A glutamate on one of the target's helices puts a negative charge in the middle of this binding site, between a run of polar helix residues and a patch of leucine and valine on neighbouring strands. The target is an ABM domain-containing protein from Streptomyces, and the binder is a nanobody.

Target sequence: MTSGFALVARFELRDEAGADAFDALVEQMLADVKVHEPGALAYIVHTVPDEPLTRIFYELYEDQAAFDRHQEQPHAQYFLTESEQHTCSLHVTFLRPDAGKTRW

Starting nanobody: QVQLQESGGGLVQPGGSLRLSCIASGRTSDLYKMGWFRQVPGKERTFVSGIHLILDLKYYVNSVKGRFTISRDRAKNTVYLQMNSLKPEDTAVYYCAAREFRDRKTYWGQGTQVTVSS

That glutamate is Glu84, with residues numbered sequentially along each chain rather than by an antibody scheme. Every structure and verdict here is a computer prediction, and none comes from an experiment. Each candidate makes one or two swaps in the nanobody and is compared with the reference, the best design up to that point.

## Candidate 1: Tyr32 and Arg104

What happens with Y32I and R104H together? In CDR1, Tyr32 hydrogen-bonds to the target's Glu84 and rests against it. In CDR3, Arg104 lies on the target's Gln85, near the like charge of Arg14.

The pair is expected to reduce affinity, and no reliable binding pose emerges. Isoleucine cannot replace tyrosine's hydrogen bond, which may matter, but either swap could be responsible.

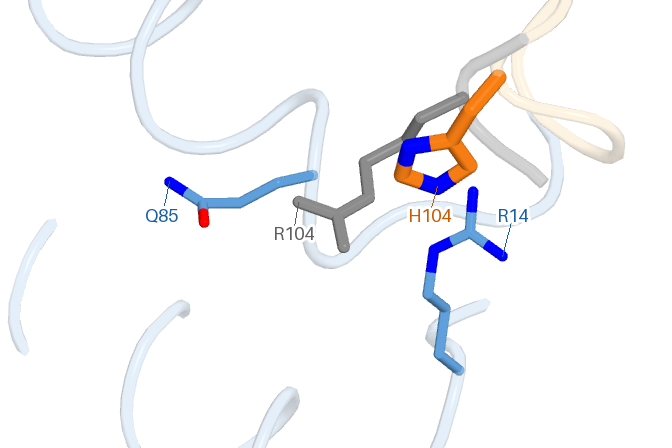
R104H beside the target's Arg14 and Gln85, with the old side chain gray, the new one orange and target residues blue. In every panel, a dashed line is a polar contact in that particular model; the description keeps to bonds found in a majority of the models.

## Candidate 2: Leu57 and Arg104

How does L57Y fare alongside R104N? Leu57 in CDR2 leans on the target's Gln71, while Arg104 meets Gln85.

The modelled interaction gets weaker, and the nanobody's placement becomes uncertain. Asparagine removes the charge near the target's Arg14 but also shortens the reach toward Gln85, and tyrosine may be bulky for position 57. Their effects cannot be separated.

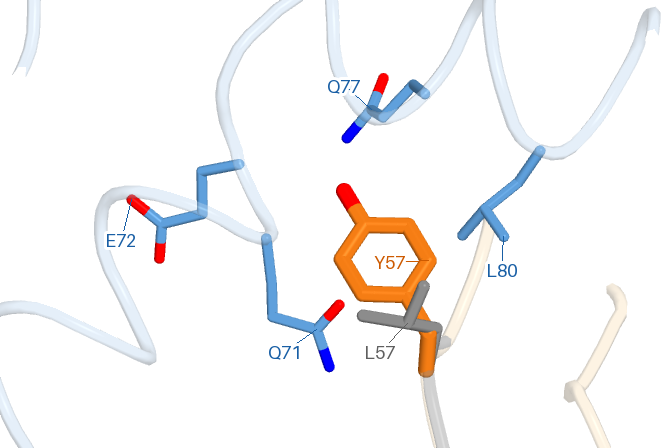
L57Y, laid onto the reference's pose, with the target's Gln71, Glu72, Gln77 and Leu80.

## Candidate 3: Lys33

What does K33G do? Lys33 in CDR1 forms a salt bridge with the target's Glu84.

This candidate is inferior by the score and has no dependable pose. Glycine removes the positive charge and loosens the backbone, so the lost pairing with Glu84 is a likely cause, though perhaps not the only one.

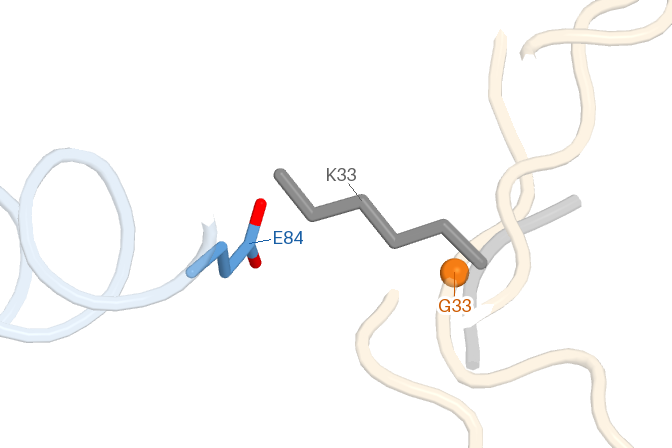
K33G next to the target's Glu84.

## Candidate 4: Leu57 and Tyr59

What comes of combining L57P with Y59F in CDR2? Leu57 touches the target's Gln71, and Tyr59 has no consistent partner.

The combination is expected to enhance affinity and becomes the reference. Pro57 keeps the contact with Gln71, and Phe59 settles against the target's Gln77. Two backbone hydrogen bonds also appear, from the nanobody's Leu55 to Gln71 and from its Lys58 to Gln77. Proline may hold the loop in a shape that suits these glutamines, although neither swap is tested alone.

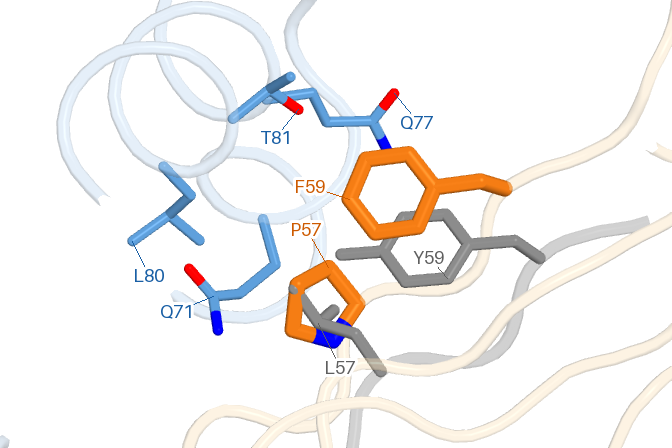
L57P and Y59F with the target's Gln71, Gln77, Leu80 and Thr81.

## Candidate 5: Ile54

What is the effect of I54P, elsewhere in CDR2? Ile54 sits against Leu90 and Val92 on a target strand.

The modelled interaction gets much weaker, with no convincing pose. Proline offers this hydrophobic patch less side chain and restricts the backbone, and either could disturb the fit.

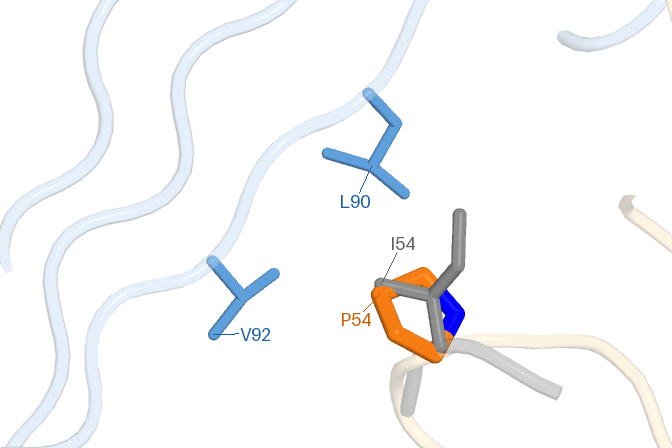
I54P near the target's Leu90 and Val92.

## Candidate 6: Tyr32 and Arg99

How do Y32D and R99G play out? Both old residues engage the target's Glu84, Tyr32 through a hydrogen bond and Arg99, in CDR3, through a salt bridge.

Together they are expected to reduce affinity sharply, and the complex cannot be placed with confidence. Glu84 loses two partners and gains a negatively charged neighbour. That is a plausible explanation, but each swap's share is unknown.

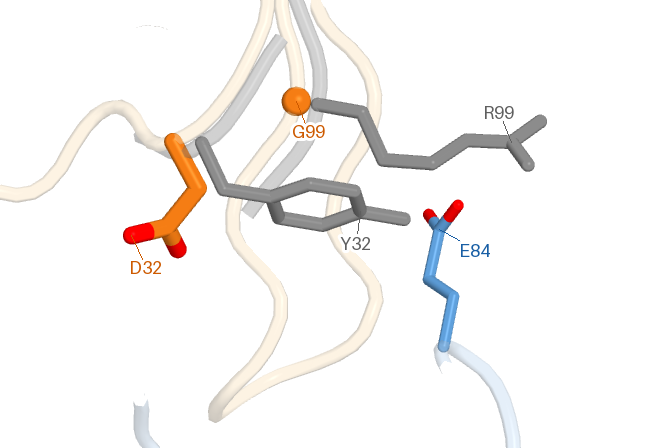
Y32D and R99G around the target's Glu84.

## Candidate 7: Leu55 and Arg104

Where does L55Y with R104A lead? Leu55 contacts the target's Leu80 and Val92, and its backbone bonds to Gln71. Arg104 lies along the target's Gln85.

The result is far inferior by the score and lacks a trustworthy pose. A larger, more polar ring may sit poorly in leucine's place, while alanine gives up most of the side chain that meets Gln85. Both may contribute.

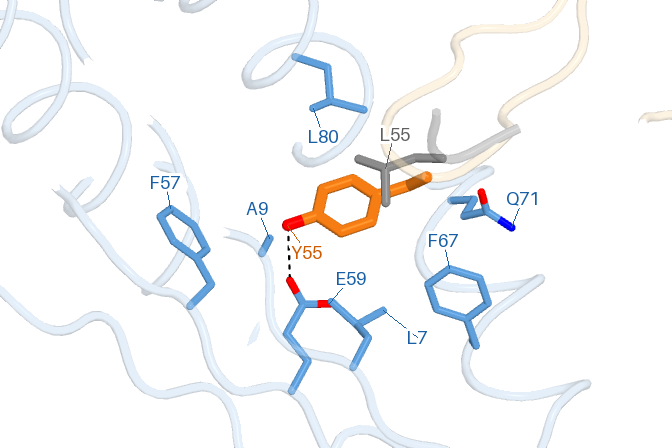
L55Y among target residues including Leu7, Ala9, Glu59, Phe67, Gln71 and Leu80.

## Candidate 8: Tyr32

What does Y32V do on its own? Tyr32 supplies both a hydrogen bond and a packing surface to the target's Glu84.

Predicted affinity falls steeply, and no clear pose remains. With just one swap, the loss can be assigned to this position. Valine is short and has no hydroxyl, so it probably cannot do either of tyrosine's jobs.

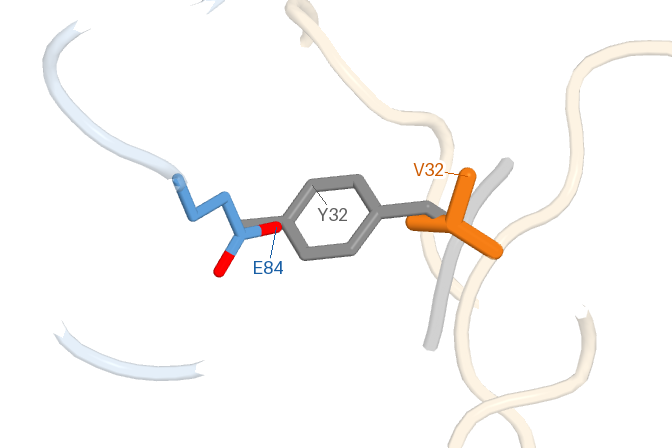
Y32V beside the target's Glu84.

## Candidate 9: Leu55

How does the site respond to L55K? Leu55 nestles against the target's Leu80 and Val92, with its backbone hydrogen-bonded to Gln71.

The modelled interaction weakens greatly, leaving the binding mode unresolved. Lysine brings a charge into hydrophobic surroundings, where shedding its water is likely to be costly.

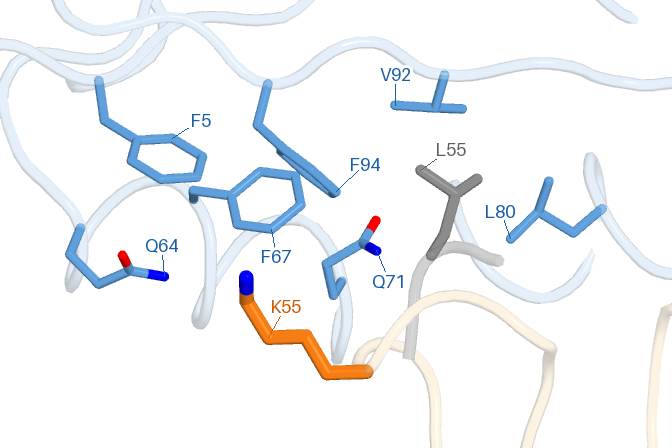
L55K, laid onto the reference's pose, with target residues including Phe67, Gln71, Leu80, Val92 and Phe94.

## Candidate 10: Arg102

What follows from R102P in CDR3? Arg102 only grazes the target's Arg14 and Cys88.

This candidate is superior by the score and takes over as the reference. Pro102 rests on Cys88 and makes a backbone hydrogen bond to Arg14, while the nanobody's Phe101 loses its own bond to that residue. With one bond traded for another, the gain may come from closer packing, a stiffer loop or the removal of a positive charge near Arg14.

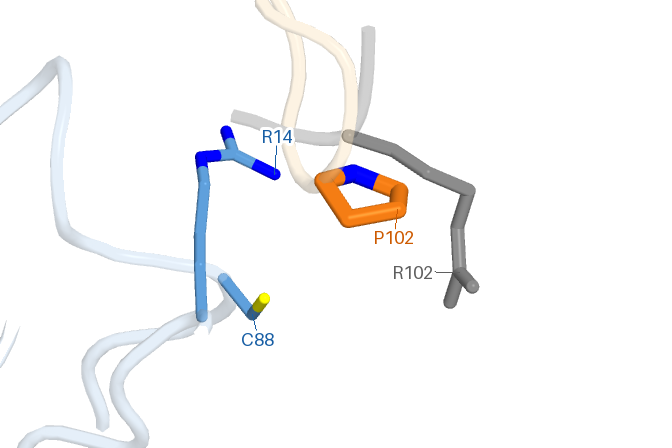
R102P with the target's Arg14 and Cys88.

## Candidate 11: Tyr32 and Asp56

What happens when Y32V is paired with D56G? Tyr32 still bonds to and leans on the target's Glu84, while Asp56 in CDR2 just brushes Gln71.

The pair is expected to reduce affinity. This time a pose is retained, in which Val32 scarcely reaches Glu84 and Gly56 stays marginal to Gln71. The nanobody's Phe101 picks up contact with Glu84, but that apparently does not compensate. Given its effect alone, Y32V is the likelier cause.

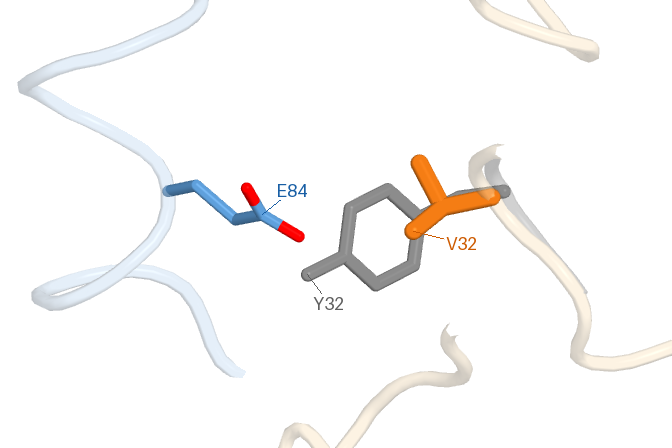
Y32V and the target's Glu84.

## Candidate 12: Leu55

What does L55Y do by itself? In the current reference, Leu55 touches the target's Leu80, Leu90 and Val92, and keeps its backbone bond to Gln71.

The modelled interaction gets weaker. Yet Tyr55 retains all those contacts, reaches the target's Leu7, Ala9 and Phe11, and hydrogen-bonds to its Glu59. The contacts do not explain the loss, a reminder that touching more of the target need not improve a design.

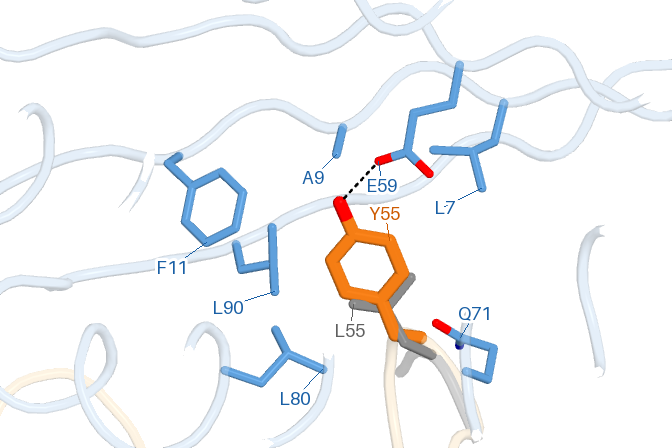
L55Y with the target's Leu7, Ala9, Phe11, Glu59, Gln71, Leu80 and Leu90.

## Candidate 13: Asp103

What difference does D103E make? Asp103 in CDR3 has only a glancing contact with the target's Arg14.

The swap is inferior by the score. Glu103 finds no stable partner, and the nanobody's Phe101 loses contact with the target's Leu90. The charge is unchanged, so the extra length may be shifting the loop.

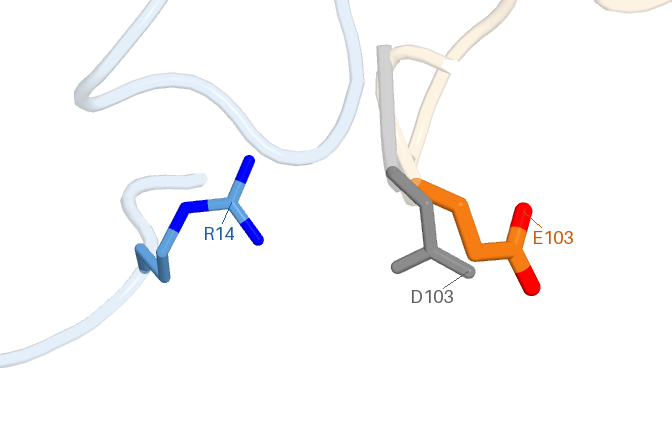
D103E near the target's Arg14.

## Candidate 14: Phe101

How is F101Y received? Phe101 in CDR3 stretches across the target's Thr87, Cys88, Ser89 and Leu90.

Predicted affinity is essentially unchanged, so the reference keeps phenylalanine. Tyr101 covers the same residues. The ring seems to do the work, and the added hydroxyl makes no evident difference.

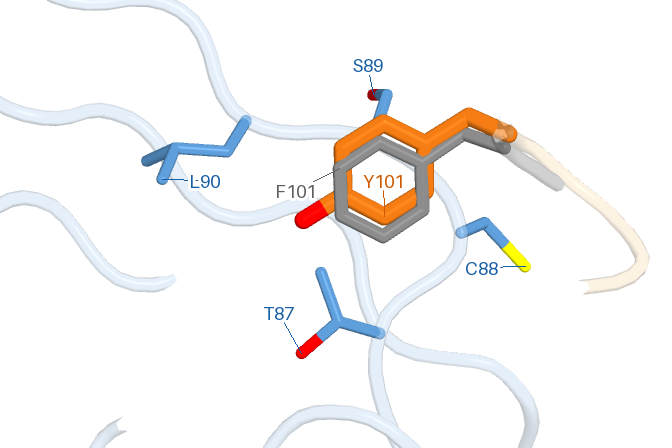
F101Y over the target's Thr87, Cys88, Ser89 and Leu90.

## Candidate 15: Tyr32 and Ile54

What do Y32V and I54P do in combination? Tyr32 engages the target's Glu84, and Ile54 covers its Leu90 and Val92.

The candidate is far inferior by the score, and its pose is undetermined. Each swap has already caused a large loss alone. The Pro102 acquired since then does not rescue the pair, which probably disrupts both the polar and hydrophobic parts of the interface.

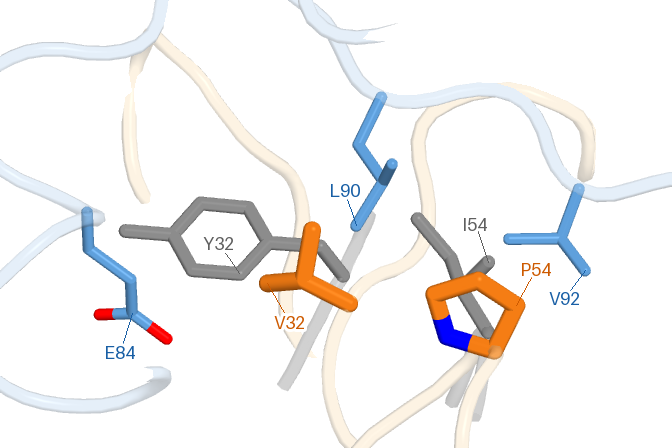
I54P and Y32V with the target's Glu84, Leu90 and Val92.

## Candidate 16: Asp56 and Lys58

How does D56G fare with K58R? Asp56 hardly meets the target's Gln71, and Lys58 bonds to Gln77 through its backbone.

The modelled interaction gets stronger, and both swaps pass into the reference. Arg58 keeps the backbone bond and adds a salt bridge to the target's Glu72, while Gly56 remains peripheral. Arginine's longer reach may help, as may dropping a negative charge from this loop, but the credit cannot be divided.

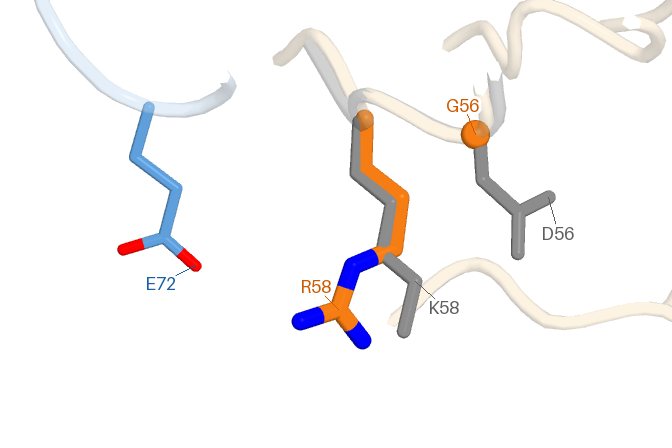
K58R and D56G with the target's Glu72.

## Candidate 17: Leu55 and Arg99

What results from L55S and R99N? Leu55 lies among the target's Leu80, Leu90 and Val92 and bonds to Gln71 through its backbone. Arg99 pairs with the target's Glu84.

These swaps are expected to reduce affinity greatly, and no credible pose is found. Serine is small and polar for that hydrophobic patch, and neutral asparagine cannot form a salt bridge. Either loss, or both, could account for it.

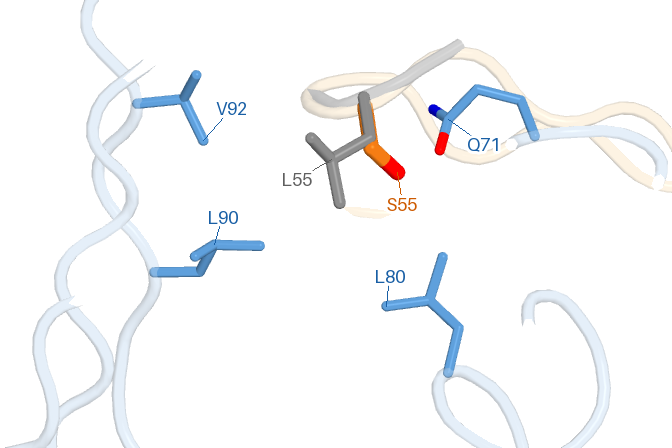
L55S, laid onto the reference's pose, with the target's Gln71, Leu80, Leu90 and Val92.

## Candidate 18: Asp30 and Phe101

What about D30S with F101L? Asp30 in CDR1 makes no lasting contact, while Phe101 spans the target from Thr87 to Leu90.

The modelled interaction gets weaker. Ser30 likewise has no partner, and Leu101 keeps the target's Thr87 and Cys88 but loses Ser89 and Leu90. The reduced coverage is the likelier cause, though D30S is not tested separately.

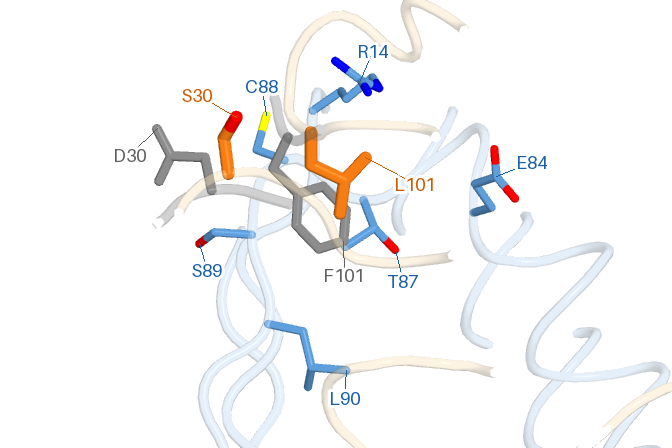
F101L and D30S with target residues including Glu84, Thr87, Cys88, Ser89 and Leu90.

## What the target asks of a binder

The best design overall is candidate 16, carrying D56G, L57P, K58R, Y59F and R102P. It is far superior to the starting nanobody by the score, although its predicted interface is only moderately certain.

Final nanobody: QVQLQESGGGLVQPGGSLRLSCIASGRTSDLYKMGWFRQVPGKERTFVSGIHLILGPRFYVNSVKGRFTISRDRAKNTVYLQMNSLKPEDTAVYYCAAREFPDRKTYWGQGTQVTVSS

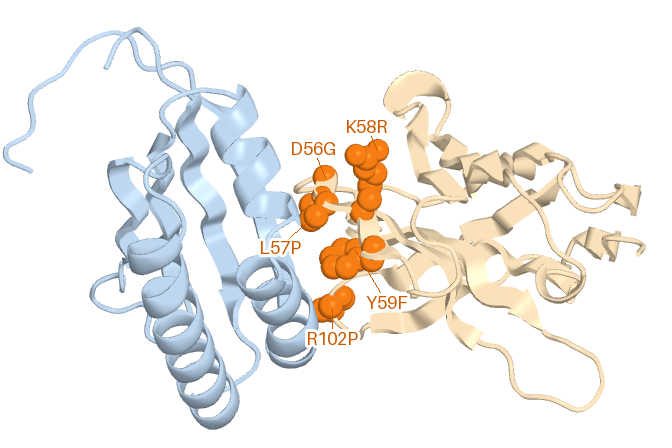
The final complex, with the target pale blue, the binder pale orange and side chains that differ from the start as orange spheres.

The predictions favor surrounding the target's Glu84 with a hydrogen-bonding tyrosine at binder position 32 and positive side chains at 33 and 99. The evidence is firmest for Tyr32 and Lys33, because Arg99 is only ever changed alongside another residue. The same caveat applies to keeping Arg104 against the target's Glu84 and Gln85.

For the target's Leu80, Leu90 and Val92, they favor medium-sized aliphatic side chains, namely Ile54 and Leu55. Binder position 101 suits an aromatic ring, either phenylalanine or tyrosine, lying across the target's Thr87 to Leu90. Next to it, proline at 102 and aspartate at 103 are preferred near the target's Arg14. Along the target's Gln71, Glu72 and Gln77, the favored CDR2 stretch is Gly56, Pro57, Arg58 and Phe59, which together offer packing, a backbone hydrogen bond and a salt bridge.

The predictions argue against stripping Glu84 of its partners, putting proline at binder position 54, placing a charge or a bulky ring at 55, and lengthening the acidic side chain at 103.